The target was bacterial 7,8-dihydroneopterin aldolase.

Target sequence: MDKIVLKNMAFYGYHGNLTSEQEQGQRFFVDVEITTDLTKAGQSDQLEDSINYVEVYELVESVMTGEKHNLLERLGALIADSLYQHYQGIVGLSVTVRKPSVPIAGILDYVEVVTTRGQI

Starting binder sequence: MSEKEFKEREKYISREFNRFMLLLDQQGEVSPELQEAVREFIEEHEEFAKLSPRVKRQFRTLRREFGL

Predicted starting complex, target first:
């Protein structure tokens, strides 16, 4: 099955449970993977037969730079629901929200939450 | 202004805010040109920021990070 992928979209946001996170802000990263049939778009060369990834970016951006939320799970759900409801013909959707500045006493690059809708 | 116009302006400002923060990360330091661009952006929208807690918070971050 064909895919459209927006990888490593960067946003500065104030999401988090800690007051310091909500006041200071930090960088977040988002991946979106859309599983859909692109045969018609590949034949027609017409944008209306595909999913406009500029629109996808803007929908993600509106969540990430909008209202504060406490959990990565909430951000993932809002993005996934927005995308899954907005487009027809999405077979599967995977939304990853990544947070590199984790309040964990340990050595790791980041924490991420993956949210899925439809068939993976 | 209408609620729609207010939300659209908040969205525009939030997009530009994010672009400035990304540029800062990529450069690793604040050039005089980038600082001036941020200063002008804040000044252009300062009255609007008084009406928007989101934009006010974003501008506080810009001032802190860009030395304004």
């Amino acid at each position: 099955m064909d895919k459209i992928v927006l990888k490593n979209m960067a946003f500065y946001g104030y999401h988090g449970n800690l007051t310091s996170e909500q006041e200071q802000g930090q960088r977040f990263f988002v991946d979106v993977e859309i599983t859909t049939d692109l045969t018609k778009a590949g034949q027609s060369d017409q944008l209306e037969d595909s999913i406009n990834y500029v629109e996808v970016y803007e929908l993600v951006e509106s969540v990430m730079t909008g209202e504060k939320h406490n959990l990565l799970e909430r951000l993932g759900a809002l993005i996934a629901d927005s995308l899954y409801q907005h487009y027809q013909g999405i077979v599967g959707l995977s939304v990853t929200v990544r947070k590199p500045s984790v309040p964990i006493a340990g050595i790791l690059d980041y924490v991420e939450v993956v949210t899925t809708r439809g068939q993976i | 202004m209408s609620e729609k116009e207010f939300k659209e302006r908040e969205k525009y400002i939030s997009r530009e805010f994010n672009r400035f923060m990304l540029l800062l990360d990529q450069q690793g330091e604040v050039s005089p040109e980038l600082q001036e661009a941020v200063r002008e952006f804040i000044e252009e929208h300062e009255e609007f920021a008084k009406l928007s807690p989101r934009v006010k918070r974003q501008f506080r971050t810009l001032r802190r990070e860009f030395g304004l």

All structures and binding outcomes described here were computed predictions, and none was measured in an experiment.

## Step 1: R54E

Here R54E lowered predicted binding. In the binder's third helix, R54 had rested against target G66, whereas the glutamate only grazed target T65 and G66. The shorter reach or the reversed charge may have been responsible. The starting sequence remained the working design.

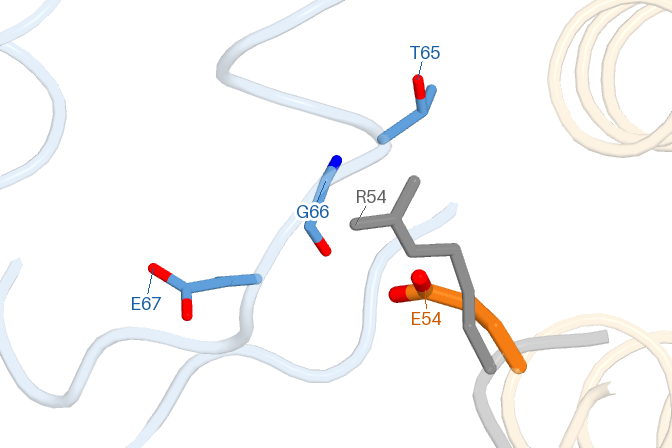
R54E is shown near target T65, G66 and E67, with the old side chain in gray, the new one in orange and the target residues in blue. These views use one predicted model apiece and draw its polar contacts as dashes; only those that persist from model to model count as bonds in the text.

## Step 2: R15Y+F17L+R57Q+R64K

With R15Y+F17L+R57Q+R64K swapped in, the binder ended up weaker in the prediction. In its first helix, Y15 lay against target E61 and T65 but lacked the arginine's salt bridges to target E58 and E61. Binder L17 kept contact with target Y12 and lost Y14.

In the third helix, Q57 gave up a backbone hydrogen bond to target Y14 and bonded instead to target K68 and the Q22 backbone. Binder K64 retained none of the arginine's hydrogen bonds to target Y12 and the Q24 backbone. Despite new contacts from binder R54 and Q58, the set was discarded, and no single mutation could be blamed.

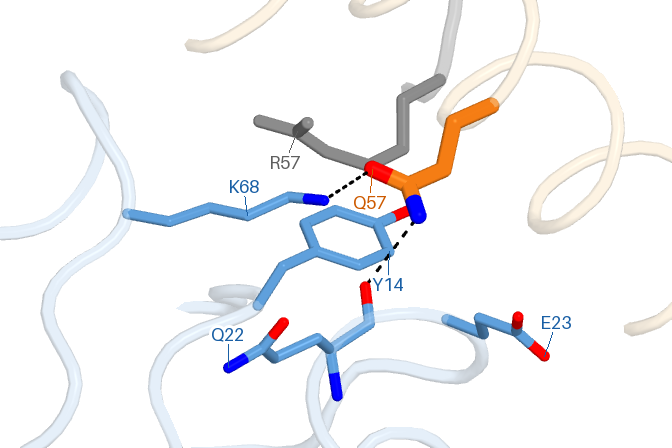
R57Q is shown with target Y14, Q22, E23 and K68.

## Step 3: R15K

The model indicated that R15K left the interface about as strong as before. The lysine still leaned on target E61, although the salt bridges to target E58 and E61 disappeared, suggesting that they had contributed little. The working design kept R15.

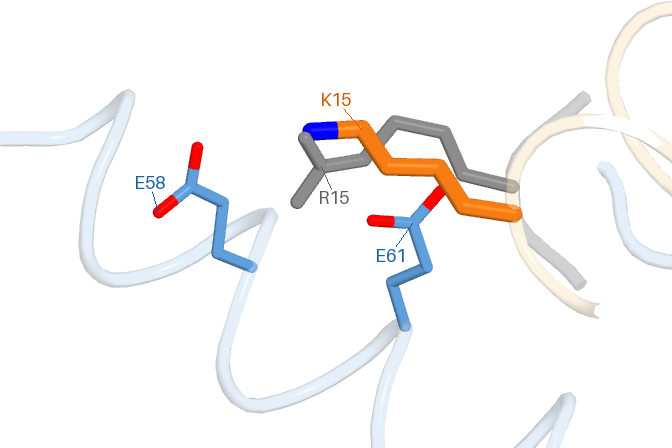
R15K is shown beside target E58 and E61.

## Step 4: N18Y+R57F+Q58N+R64S

In this model, N18Y+R57F+Q58N+R64S appeared to leave the binder far worse at binding the target. The variant could not be placed reliably, so its contacts were unknown. Previously, binder N18 had hydrogen-bonded to the target backbone at A10 and Y12, while binder R57 and R64 had engaged target Y14 and Y12, respectively, and Q58 had made only light contact. A bulky ring at binder position 18 or a short serine at 64 could plausibly have broken this network, but neither was tested alone. The set was dropped.

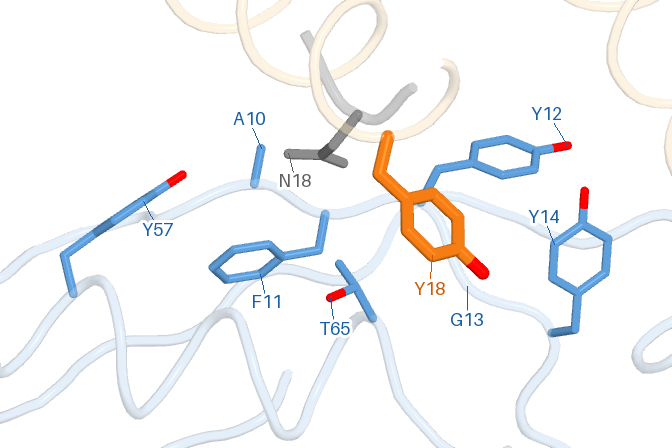
N18Y is shown with nearby target residues, including A10, F11 and Y12.

## Step 5: M21E

Predicted binding by the M21E variant trailed that of the working design. Like the methionine, this first-helix glutamate lay against target Y12, and it added a backbone hydrogen bond to target R27. Elsewhere, binder F17 lost contact with target Y14, binder R57 lost its bond to that residue, and binder R54 left target G66. A charge beside the aromatic ring may have shifted the binder's seating. M21 was retained.

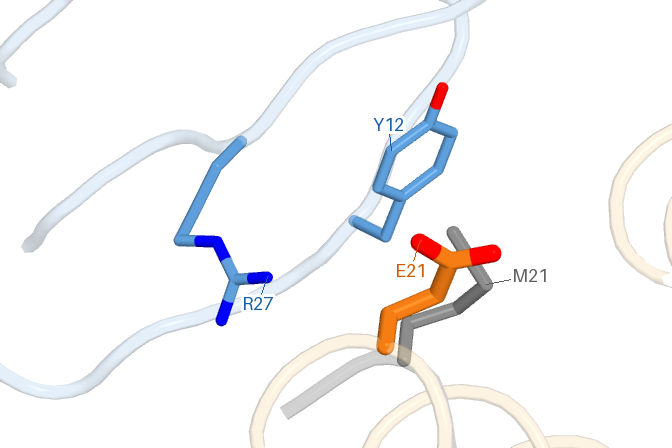
M21E is shown with target Y12 and R27.

## Step 6: L22K

Here L22K reduced the computed binding. The first-helix leucine had brushed target A10, but the lysine found no lasting partner, and binder N18 lost its hydrogen bond to the A10 backbone. A long, positive side chain may have been poorly suited to a site near target R27. The mutation was not kept.

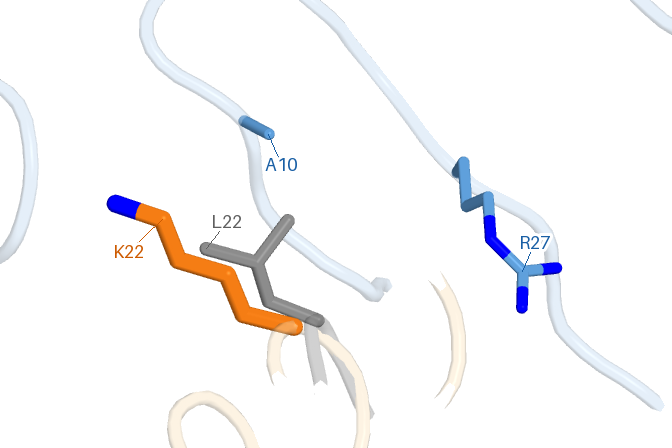
L22K is shown near target A10 and R27.

## Step 7: L22N

Swapping in L22N gave a stronger predicted binder. Where leucine had made glancing contact, asparagine formed a hydrogen bond to the backbone of target A10. Taken with the lysine result, this suggested that polarity alone was insufficient and that the short, neutral amide had suitable geometry. L22N entered the working design.

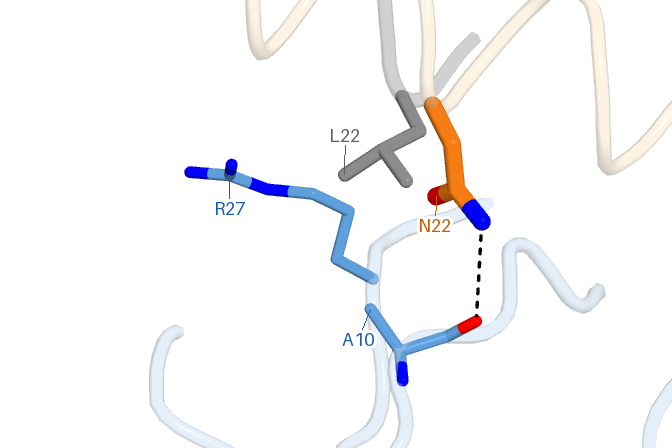
L22N is shown near target A10 and R27.

## Step 8: Q58I

According to the model, Q58I greatly weakened the interface. The third-helix glutamine had only skimmed target Y14 and T65, and isoleucine skimmed Y14 alone. Farther away, binder N22 lost its bond to target A10, and binder D25 stopped resting against target R27. The small local change did not readily explain so large a penalty. Q58 stayed.

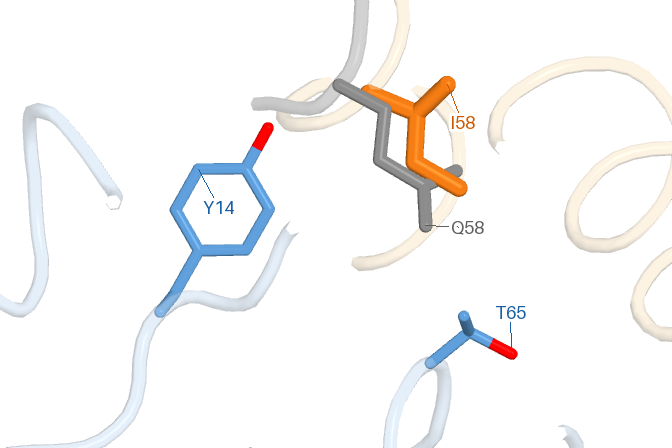
Q58I is shown with target Y14 and T65.

## Step 9: R15N+R54T+Q58Y+T61V

In this model, R15N+R54T+Q58Y+T61V seemed to make the binder much poorer at binding. No dependable bound arrangement emerged. The mutations replaced the binder's partners for target E61 and G66, the lightly engaged Q58, and T61, which had hydrogen-bonded to target Y14. Valine resembles threonine in shape but lacks its hydroxyl, making it one possible cause among several. The working design was unchanged.

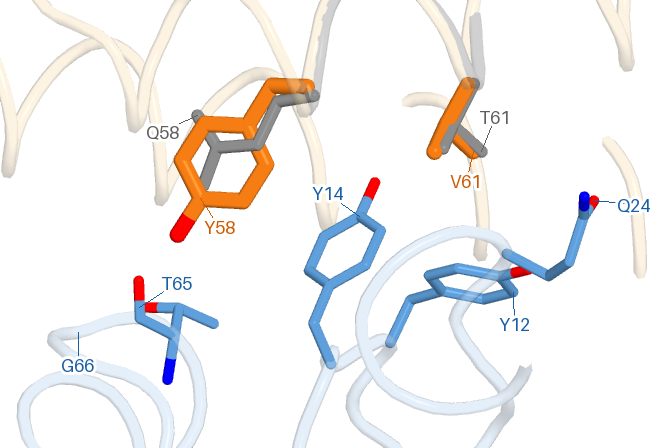
T61V and Q58Y are shown with target Y12, Y14, Q24, T65 and G66, with the variant laid onto the earlier design's pose.

## Step 10: T61A

Modelled binding by the T61A variant fell far behind that of the working design. From the third helix, T61 had pressed against target Y12 while hydrogen-bonding to target Y14. With alanine, the binder's position became uncertain. Since this mutation stood alone, it pointed to T61 as an anchor, although it did not separate the value of the hydroxyl from that of packing. T61 was retained.

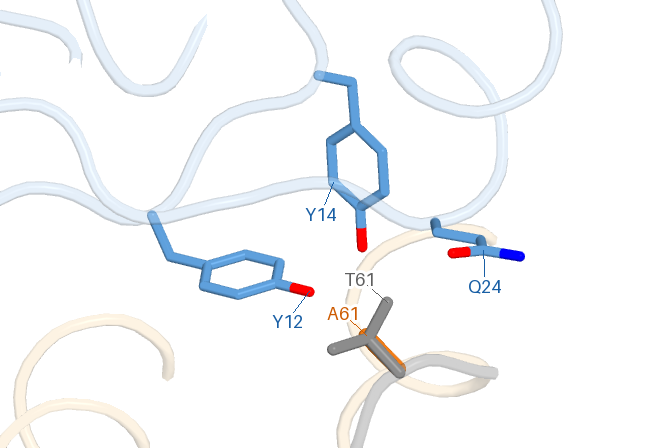
T61A is shown with target Y12, Y14 and Q24.

## Step 11: Q26F

Here Q26F kept predicted binding steady. At the end of the binder's first helix, neither glutamine nor phenylalanine made persistent contact with the target, so the ring apparently had nothing to add in this setting. The working design kept Q26.

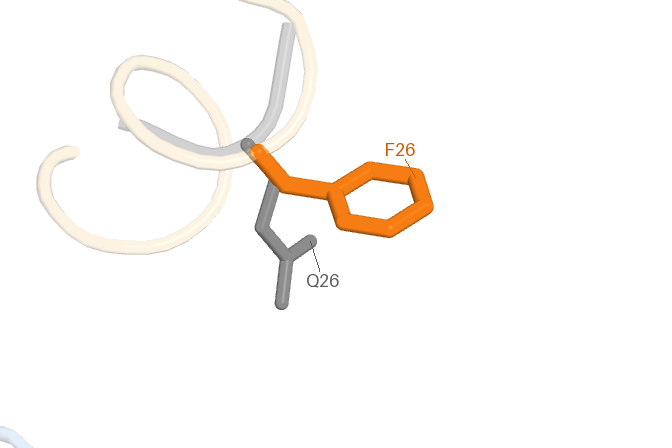
Q26F is shown with no target residue close enough to be drawn.

## Step 12: D25S

With D25S swapped in, the binder was expected to bind much like the working design. The first-helix aspartate had formed a salt bridge with target R27, which serine scarcely reached. Binder N22 gained a hydrogen bond to that arginine, perhaps offsetting the loss. D25 remained.

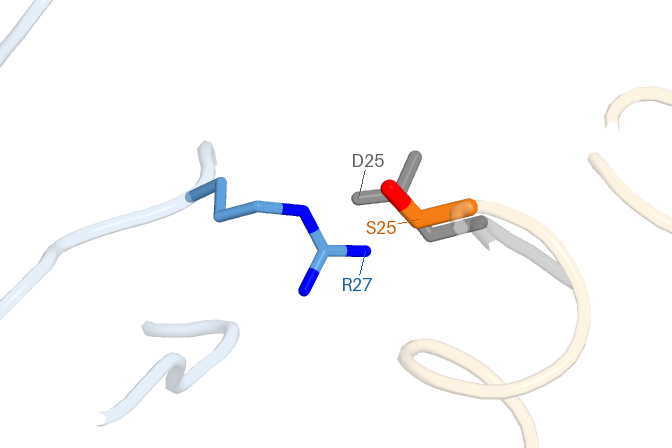
D25S is shown beside target R27.

## Step 13: R54A+R57P+R60E+R64K

The model indicated that R54A+R57P+R60E+R64K severely weakened the interface. Binder A54, E60 and K64 made no stable target contacts, whereas R54 had met target G66, R60 had grazed target E23, and R64 had bonded to target Y12 and Q24. Binder P57 still engaged target Y14, though proline can distort a helix. In the first helix, N22 switched its bond from target A10 to R27, and D25 lost its packing there. Stripping contacts along the third helix probably contributed, and the set was rejected.

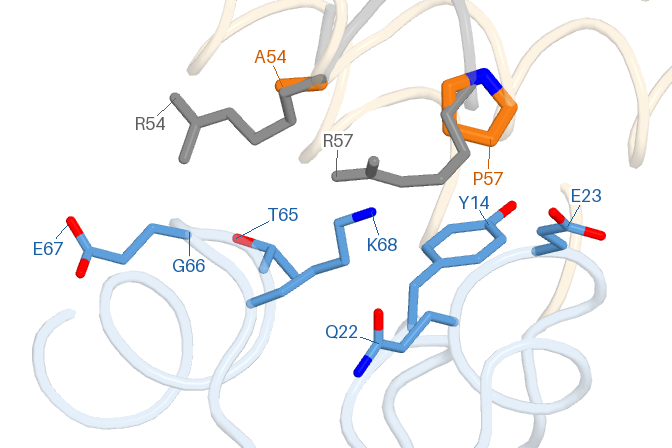
R57P and R54A are shown with target residues including Y14, G66 and K68.

## Step 14: F17H

In this model, F17H appeared to leave the binder better at binding the target. Histidine preserved the ring contacts with target Y12 and Y14 and added a hydrogen bond to Y14. Binder Q58 also settled against that tyrosine, while binder R57 lost its backbone bond to it. A ring able both to pack and to hydrogen-bond seemed well matched to the tyrosine pair. F17H joined L22N in the working design.

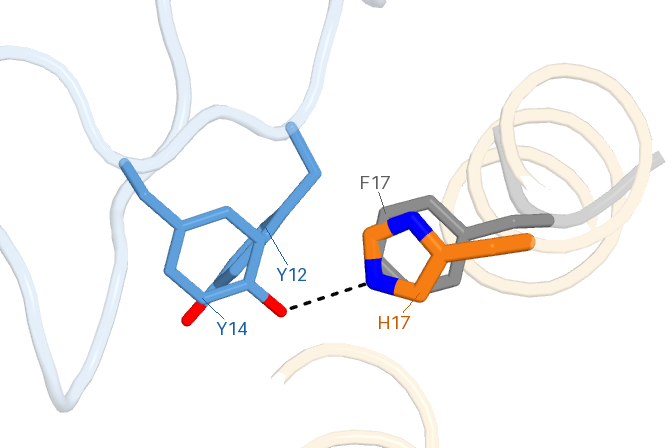
F17H is shown with target Y12 and Y14.

## Step 15: R15K+Q26F+Q27G+R57I

Predicted binding by the R15K+Q26F+Q27G+R57I variant surpassed that of the working design. Binder K15 maintained contact with target E61, and binder F26 now lay against target A10, R27 and F29. Binder I57 stayed on target Y14 but no longer met target K68, possibly relieving repulsion between positive charges.

Q26F alone had been neutral in step 11, so its new contacts apparently depended on context. The neighboring loop glycine, binder G27, had no steady target contact but may have freed the ring to reach the surface. No mutation could be credited individually, and all four were carried forward.

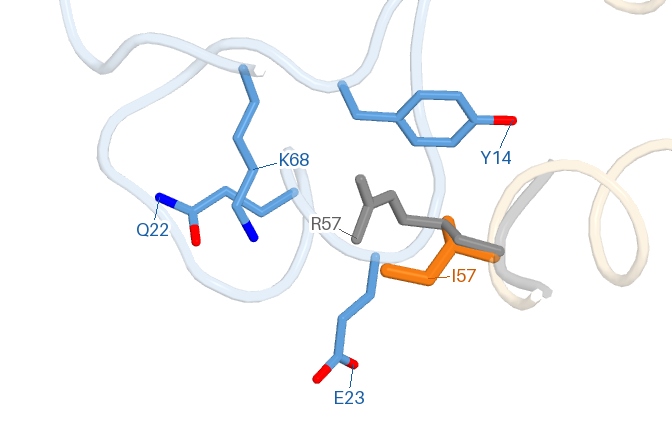
R57I is shown with target Y14, Q22, E23 and K68.

## Step 16: I57V

Here I57V left computed binding essentially unchanged. Valine preserved the contact with target Y14 and also met target E23, suggesting that either branched hydrophobic residue sufficed. The working design kept I57.

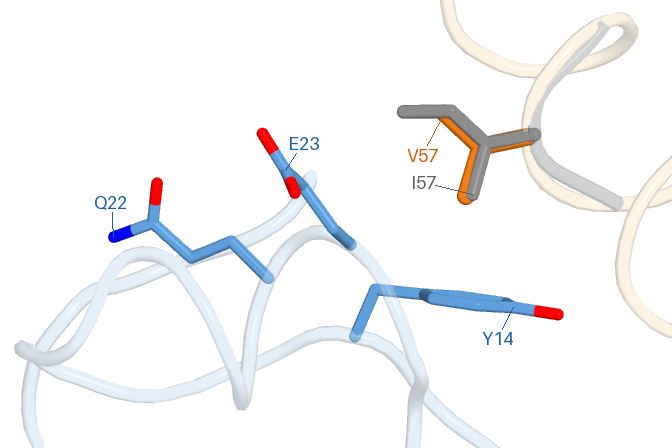
I57V is shown with target Y14, Q22 and E23.

## The resulting design

The best design came from step 15 and carried R15K+F17H+L22N+Q26F+Q27G+R57I. Its interface was modelled with confidence, and its predicted binding was far better than that of the starting binder.

Final binder sequence: MSEKEFKEREKYISKEHNRFMNLLDFGGEVSPELQEAVREFIEEHEEFAKLSPRVKIQFRTLRREFGL

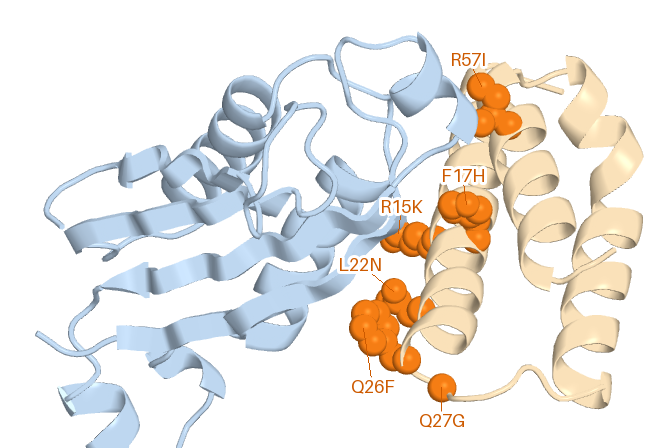
The final complex is shown with the target in pale blue, the binder in pale orange and the side chains that differ from the start as orange spheres.

The predictions favored a binder that surrounded target Y12 and Y14 with both packing and hydrogen bonds. On the binder, this meant threonine at 61, histidine at 17, methionine rather than glutamate at 21, and glutamine rather than isoleucine at 58. Isoleucine or valine served at 57. Binder N18 and R64 bonded to the target backbone and seemed worth preserving, although they were changed only in groups.

Around this center, the predictions favored a short amide at binder position 22 for the target A10 backbone, and arginine over glutamate at 54 beside target G66. Phenylalanine at 26 could cover the patch around target F29, but did so only alongside other mutations. The salt bridges from binder positions 15 and 25 each appeared dispensable. The changes to avoid were alanine at 61, isoleucine at 58, negative charge at 21 or 54, lysine at 22, and wholesale replacement of the third helix's target-facing arginines.